# Mutational analysis of a minibinder designed against FliS

The target was the flagellar export chaperone FliS from Sphingomonadaceae.

Target sequence: MTFPCRNHRTTRRRNFVKASQATKTGPHGRVAGLLEELSETLGLIIESARRGEDLHIFQYKASARDILVGLDRELNFELAGDLSQTLRVMYNEAAKRIQLDGNEAYVERIESAREMILEIEKAWTEIVSFN

Starting minibinder: QSNETKAEKLKKIKLLKAIIKLLVAIAKMLRDIREDYKKIQKDGSDDEIEEFIELLESLIEALFEAIEETEEEIKQ

Predicted starting complex, target first:
């Protein structure tokens, strides 16, 4: 199967595998690119926070939110069922962690979110590189 | 055994292992999120939080099923 299934028609396990195998440059490649941009942007937030560069943090947070919107839109286009719901939960949690402001744990919270995104990015990039 | 067949099987196994890494990473994150929300719920029974925890548990179960099936595909 080369298409995402609709809600309630999902072949849950097969959708994960088949969607991953179906494309090198389409929506799966775009997701990998957005994940890479997000992990880079979170790294910039961490770096800016350590330097006390509040204007840069604000700008990078706005960029991270835009990237997360793009990732969410890709769920509606390419994915269905349990995978899209799962990824939406993760993106929403990342957004919450990014939005929390200036306290002692802020950098650690963003780093935790970045580590999660980086793991997904590595796996997704490896998947889209198989052709 | 032919190089074409062996090479294609090896490439597929690497792909399936990469898919397992993705599913495991997602499942670990969902478990961590679930535990965070369980700590919040400890104080009282918020129906919205309870429903969210149940959703997380359902998604985690679906991910483990997908992981098991993918591992079986590697073994043939």
């Amino acid at each position: 199967m080369t298409f995402p299934c609709r809600n309630h028609r999902t072949t849950r396990r097969r959708n994960f595998v088949k969607a991953s195998q179906a494309t090198k440059t389409g929506p799966h490649g775009r997701v990998a690119g957005l994940l890479e941009e997000l992990s880079e942007t979170l790294g910039l937030i961490i770096e800016s926070a350590r330097r006390g560069e509040d204007l840069h943090i604000f700008q990078y947070k706005a960029s991270a939110r835009d990237i997360l919107v793009g990732l969410d839109r890709e769920l509606n286009f390419e994915l269905a069922g349990d995978l899209s719901q799962t990824l939406r939960v993760m993106y929403n949690e990342a957004a919450k962690r990014i939005q929390l402001d200036g306290n002692e744990a802020y950098v650690e919270r963003i780093e935790s979110a970045r580590e999660m995104i980086l793991e997904i990015e590595k796996a997704w990039t490896e998947i889209v590189s198989f052709n | 055994q032919s190089n074409e067949t062996k090479a294609e099987k090896l490439k597929k196994i690497k792909l399936l292992k990469a898919i397992i890494k993705l599913l495991v990473a997602i499942a670990k994150m969902l478990r961590d999120i679930r535990e965070d929300y369980k700590k919040i719920q400890k104080d009282g029974s918020d129906d919205e939080i309870e429903e969210f925890i149940e959703l997380l548990e359902s998604l985690i179960e679906a991910l483990f099923e997908a992981i098991e099936e993918t591992e079986e595909e590697i073994k043939q």

All structures and effects on binding described here came from a structure prediction model and are plausible estimates rather than measurements.

## 1. Positions 33 and 69

The first candidate changed the binder from I to T at position 33 and from E to I at position 69, and it ranked far worse than the start. I33 had rested against target E93, while E69 had no lasting partner. The candidate could not be placed reliably on FliS, so neither mutation could be singled out. The start remained the working design.

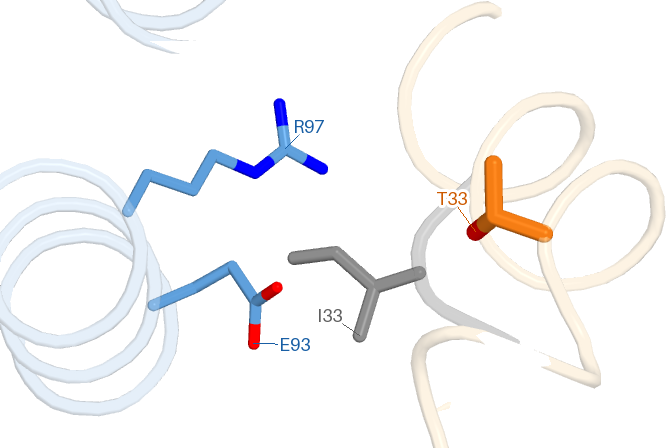
I to T at position 33, overlaid on the earlier pose near target E93 and R97, with the old side chain gray, the new one orange and target residues blue. Only one of the repeated predictions is pictured each time, with dashes for its possible hydrogen bonds; only those that persist from model to model count as bonds in the text.

## 2. Position 55

Mutating L to Q at position 55 sharply reduced predicted binding. This leucine, on the binder's second helix, had made no consistent contact with FliS, yet no reliable complex emerged without it. The contacts did not explain the loss.

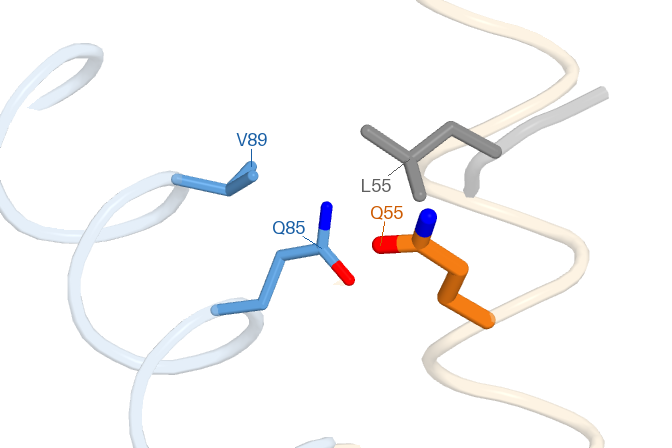
L to Q at position 55, overlaid on the earlier pose near target Q85 and V89.

## 3. Positions 29 and 32

A candidate combining M to F at position 29 with D to N at position 32 far outperformed the start in silico. On the first helix, M29 had touched target M90, M116 and I120. In a shifted pose, F29 lay against target M90, A113, M116 and I117, a hydrophobic patch suited to an aromatic ring. Where D32 had lacked a steady partner, N32 hydrogen-bonded to target R97 and S112 and leaned on M116.

Binder A25 also gained contact with target E119 and I120, and binder D36 formed a salt bridge to target R109. Either mutation could have contributed, and both entered the working design.

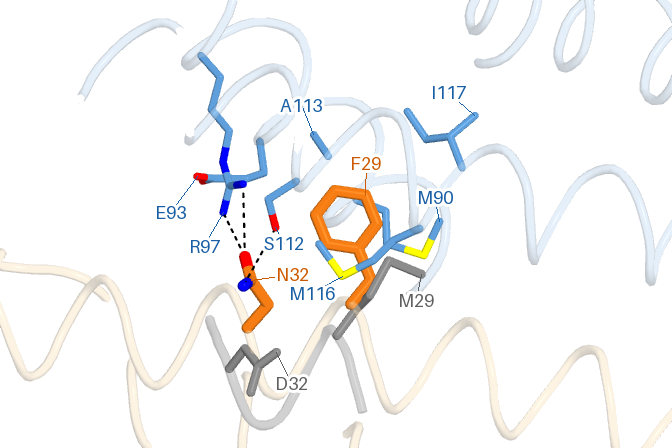
M to F at position 29 and D to N at position 32, among target M90, R97, S112, A113, M116 and I117.

## 4. Position 21

Predicted binding was essentially unchanged by K to R at position 21. Both positively charged side chains formed a salt bridge with target E126, and lysine was retained.

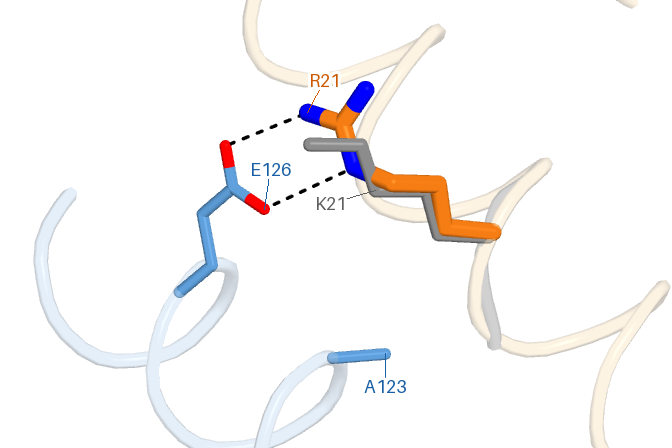
K to R at position 21, beside target A123 and E126.

## 5. Position 25

With A to M at position 25, the binder ranked far worse. Alanine had sat against target E119 and I120, and the mutant had no dependable pose. The site probably lacked room for a long side chain.

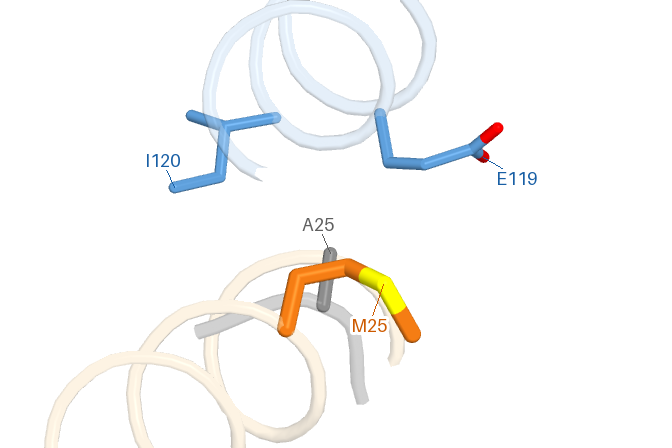
A to M at position 25, beside target E119 and I120.

## 6. Position 37

The mutation Y to R at position 37 ranked about level with the working design and was not kept. Tyrosine had only grazed target E93 and K96, so there was perhaps little to lose. Arginine brought a like charge near target K96 without evident cost.

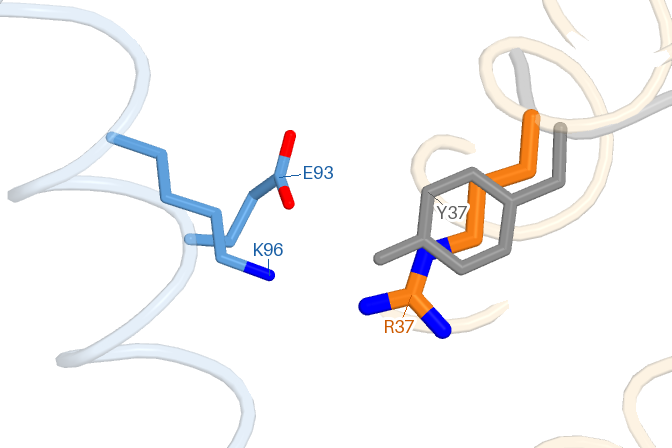
Y to R at position 37, near target E93 and K96.

## 7. Position 49

Changing I to T at position 49 improved predicted binding, and this candidate became the working design. Neither residue at this second-helix position steadily touched FliS. Elsewhere, binder Y37 gained a hydrogen bond to target E93, while binder L30 lost target V89 and binder F52 lost target Q85 and T86. These indirect changes offered no clear explanation.

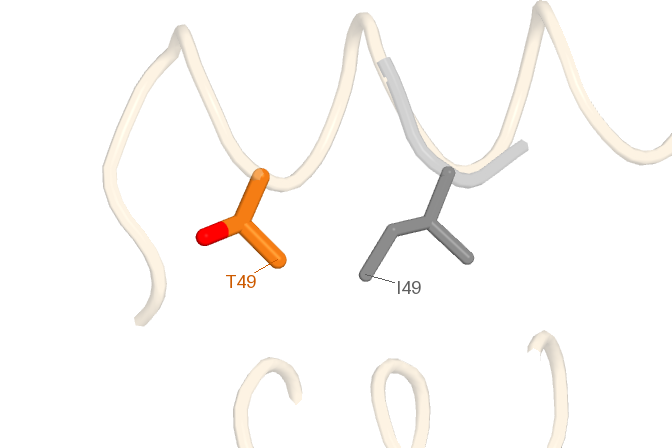
I to T at position 49, with no target residue near enough to draw.

## 8. Positions 22 and 37

Together, L to E at position 22 and Y to F at position 37 greatly reduced predicted binding. No reliable pose was found. L22 had nestled among target I120, A123, W124 and I127, where burying a carboxylate would probably be costly. Phenylalanine also lacked the hydroxyl for Y37's hydrogen bonds to target E93 and K96, so the two effects could not be separated.

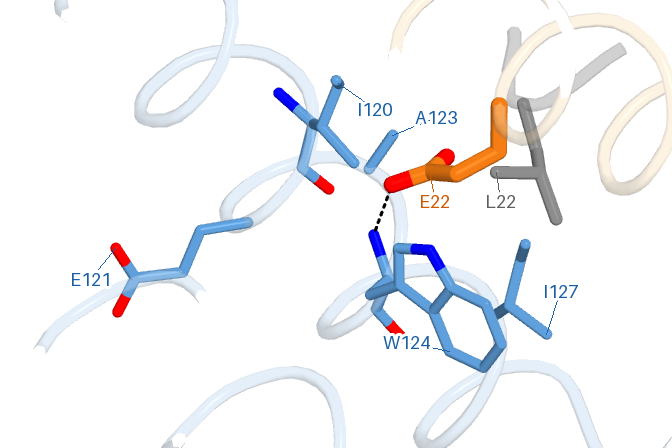
L to E at position 22, among target I120, A123, W124 and I127.

## 9. Positions 33 and 36

The candidate with I to W at position 33 and D to Y at position 36 underperformed by a wide margin in silico. W33 reached beyond target E93 to M90, A94 and R97, but Y36 merely lay against target R97 and R109, with which aspartate had formed salt bridges. Binder L30 also lost target T86. Lost charge pairing or crowding by tryptophan may have outweighed the added packing.

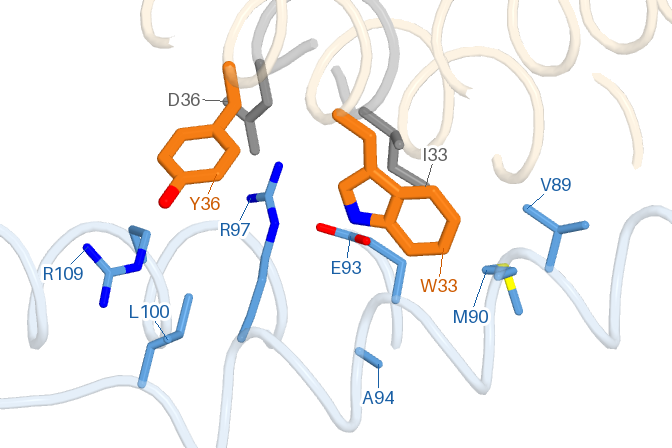
I to W at position 33 and D to Y at position 36, near target M90, E93, A94, R97 and R109.

## 10. Positions 21 and 43

Pairing K to R at position 21 with D to K at position 43 left the ranking about the same. The salt bridge to target E126 persisted, and position 43 found no steady partner with either charge. Binder F52 gained contact with target E93 to no apparent benefit, and neither mutation was adopted.

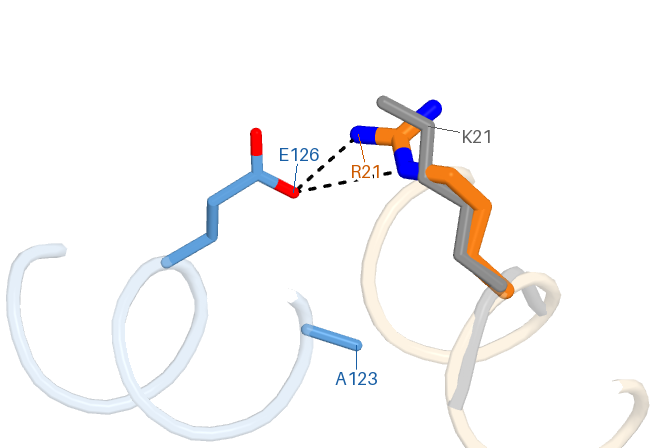
K to R at position 21, near target A123 and E126.

## 11. Position 29

After reversion of F to M at position 29, the binder was predicted to bind far worse. Methionine kept target M90 and M116 but exchanged A113 and I117 for E119 and I120. The pose moved: binder L30 and I33 reached target M90, while binder K11, L22 and A25 each lost packing. Because N32 remained, this candidate isolated the value of the ring, which probably anchored the helix.

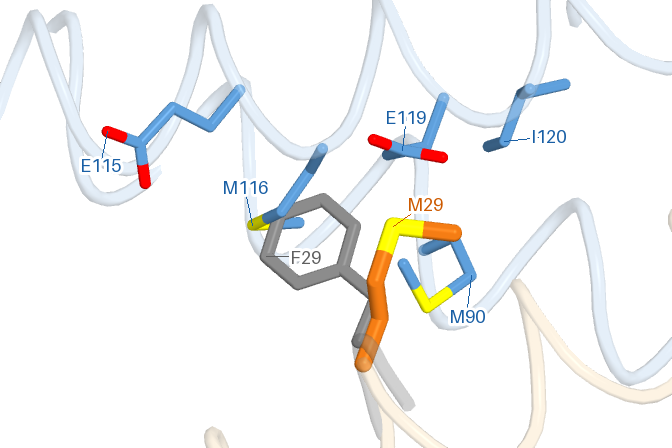
F to M at position 29, among target M90, M116, E119 and I120.

## 12. Positions 19, 29, 32 and 52

This candidate carried I to V at position 19, F to L at position 29, N to G at position 32 and F to M at position 52, and it ranked far worse. As the pose shifted, L29 failed to reach target A113 and I117, and G32 gave up target R97 and M116. V19 and M52 only brushed their respective target partners, I127 and V89. Loss of the ring at position 29 was a plausible cause, though glycine may also have loosened the helix.

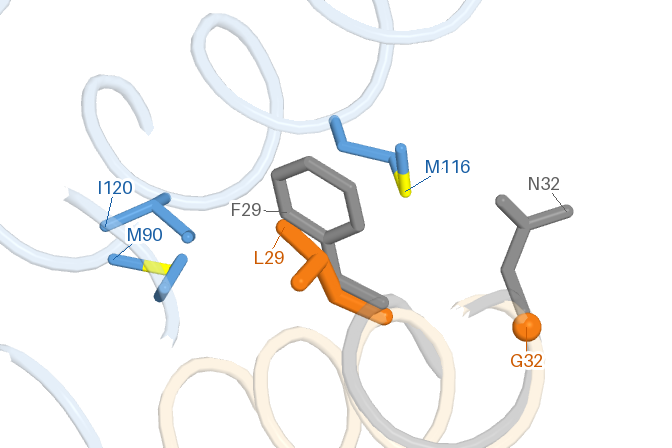
F to L at position 29 and N to G at position 32, near target M90, M116 and I120.

## 13. Positions 15, 29, 37 and 55

The combination of L to M at position 15, F to W at position 29, Y to W at position 37 and L to S at position 55 underperformed in silico. W29 added target A94 and I120 to the ring's contacts. However, M15 lost target I127, W37 lost the hydrogen bonds to target E93 and K96, and S55 no longer skimmed FliS. No single mutation could be blamed.

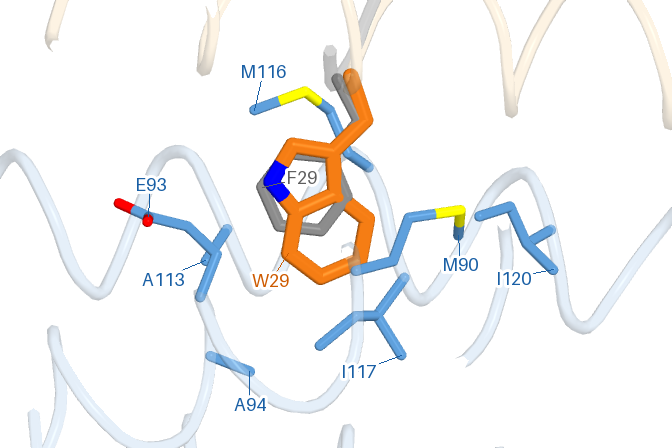
F to W at position 29, among target M90, A94, A113, M116, I117 and I120.

## 14. Positions 19 and 25

With I to L at position 19 and A to V at position 25, predicted binding was reduced. Residue 19 switched from target I127 to V17, while V25 kept target E119 and I120. Binder F29 lost target I117, and binder Y37 lost its hydrogen bond to target E93. Valine may have wedged the helix outward, although its effect was not isolated.

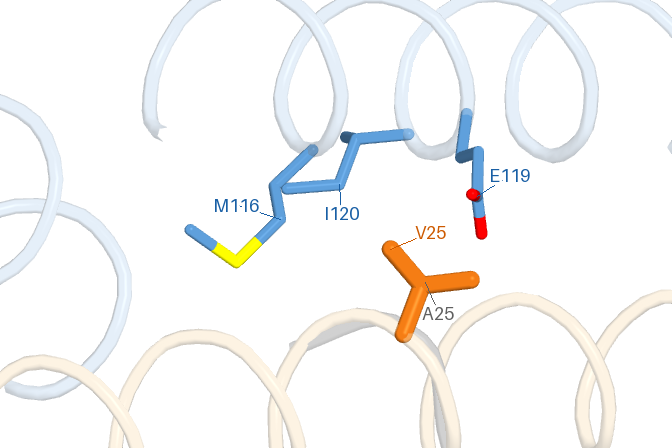
A to V at position 25, beside target M116, E119 and I120.

## 15. Position 55

Mutating L to N at position 55 made little difference to the ranking, so leucine stayed. Asparagine replaced glancing contact with target Q85 and V89 by a hydrogen bond to Q85, while binder Y37 lost its bond to target E93. Why the similar glutamine had fared so poorly in the starting design remained unclear.

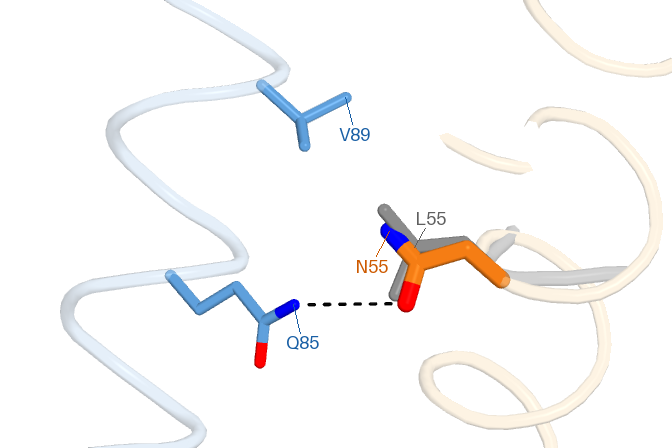
L to N at position 55, near target Q85 and V89.

## 16. Position 29

A candidate with F to Y at position 29 was predicted to bind about as well as the working design. Tyrosine preserved the ring's packing, reached target I120 and hydrogen-bonded to the backbone of target M90. The ring seemed to matter more than the hydroxyl, and phenylalanine was retained.

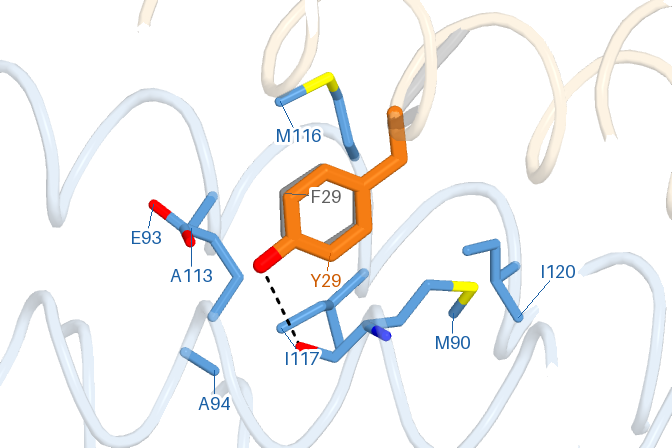
F to Y at position 29, among target M90, A113, M116, I117 and I120.

## 17. Positions 11, 14, 21 and 22

Combining K to H at position 11, K to A at position 14, K to R at position 21 and L to F at position 22 left predicted binding roughly unchanged. H11 and A14 still met target F130, and R21 paired with target E126. F22 kept leucine's partners and added target L83, suggesting room for a larger hydrophobic residue. None was carried forward.

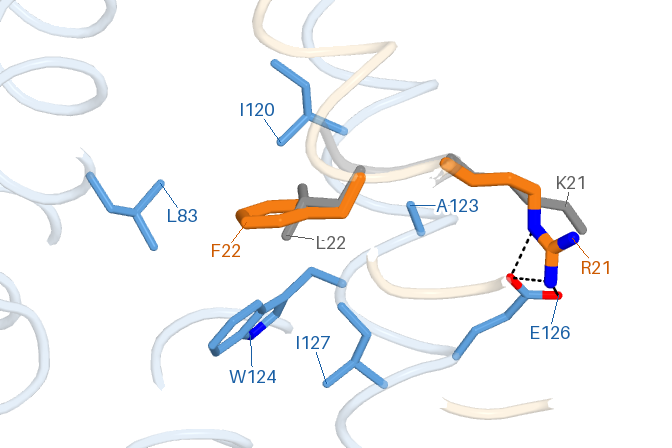
L to F at position 22 and K to R at position 21, near target L83, I120, W124, E126 and I127.

## 18. Positions 18, 21, 23 and 26

The candidate with A to I at position 18, K to R at position 21, L to F at position 23 and I to M at position 26 ranked better and became the working design. A18 had touched only target E126, whereas I18 also covered A123, I127 and F130. M26 extended beyond target M90 and I120 to L83, T86 and L87. F23 newly engaged target F16 and V17, R21 kept the salt bridge, and binder K11 gained a hydrogen bond to the backbone of target N131. Fuller hydrophobic packing probably explained the gain.

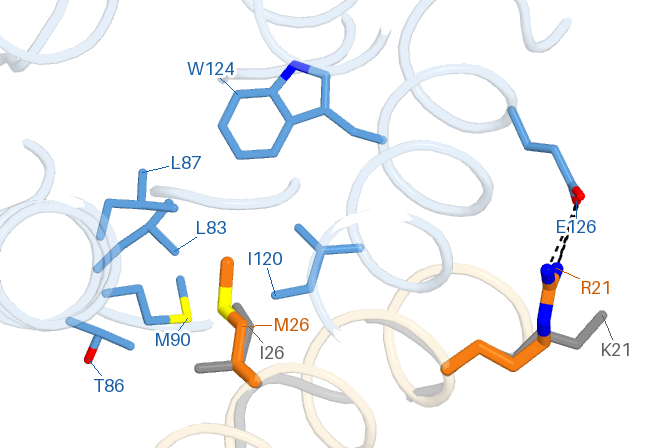
I to M at position 26 and K to R at position 21, near target L83, T86, L87, M90, I120 and E126.

## 19. Position 23

After F to N at position 23, the ranking was about the same, and the mutation was not adopted. Asparagine abandoned target F16 and V17, so that packing appeared dispensable. Since arginine at position 21 had also been neutral alone, the preceding gain more likely came from binder I18, M26 or both.

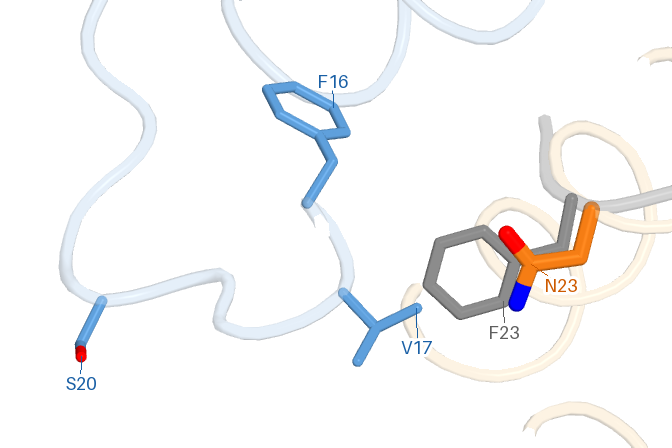
F to N at position 23, near target F16, V17 and S20.

## The resulting design and the preferences of FliS

Candidate 18 was the best overall and ranked far better than the start. It carried the new residues I18, R21, F23, M26, F29, N32 and T49.

Final sequence: QSNETKAEKLKKIKLLKIIIRLFVAMAKFLRNIREDYKKIQKDGSDDETEEFIELLESLIEALFEAIEETEEEIKQ

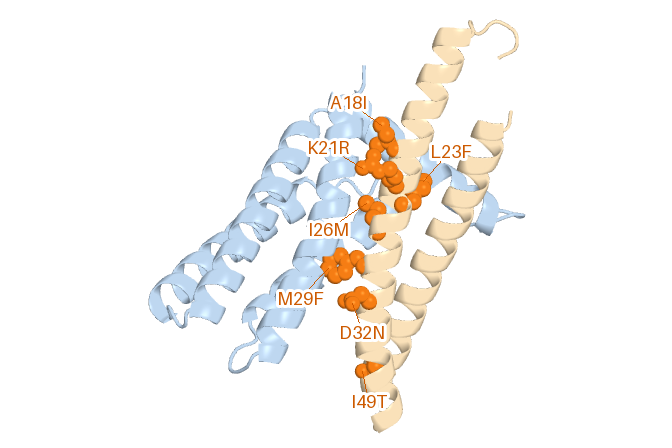
The final complex, with FliS pale blue, the binder pale orange and side chains that differ from the start as orange spheres.

The predictions favored a hydrophobic stripe along the binder's first helix. The clearest preference was for phenylalanine or tyrosine at position 29, against target M90, A113, M116 and I117. Around it, the favored pattern was a small alanine at 25, leucine or phenylalanine at 22, and L15 and I19 against target I127. Isoleucine at 18 and methionine at 26 extended the stripe, although they were only tested together.

Polar residues bordered it in the best-ranked designs: lysine or arginine at 21 for target E126, asparagine at 32 for target R97, and aspartate at 36 for target R97 and R109. Binder positions 11, 14, 23 and 37 tolerated some variation, and threonine at 49 was favored without steady target contact.

The predictions most directly disfavored methionine at 25 or 29 and, in the starting design, glutamine at 55. Combined mutations also argued, less certainly, against an acidic residue at 22, leucine at 29 with glycine at 32, and bulky aromatic residues at 33 and 36.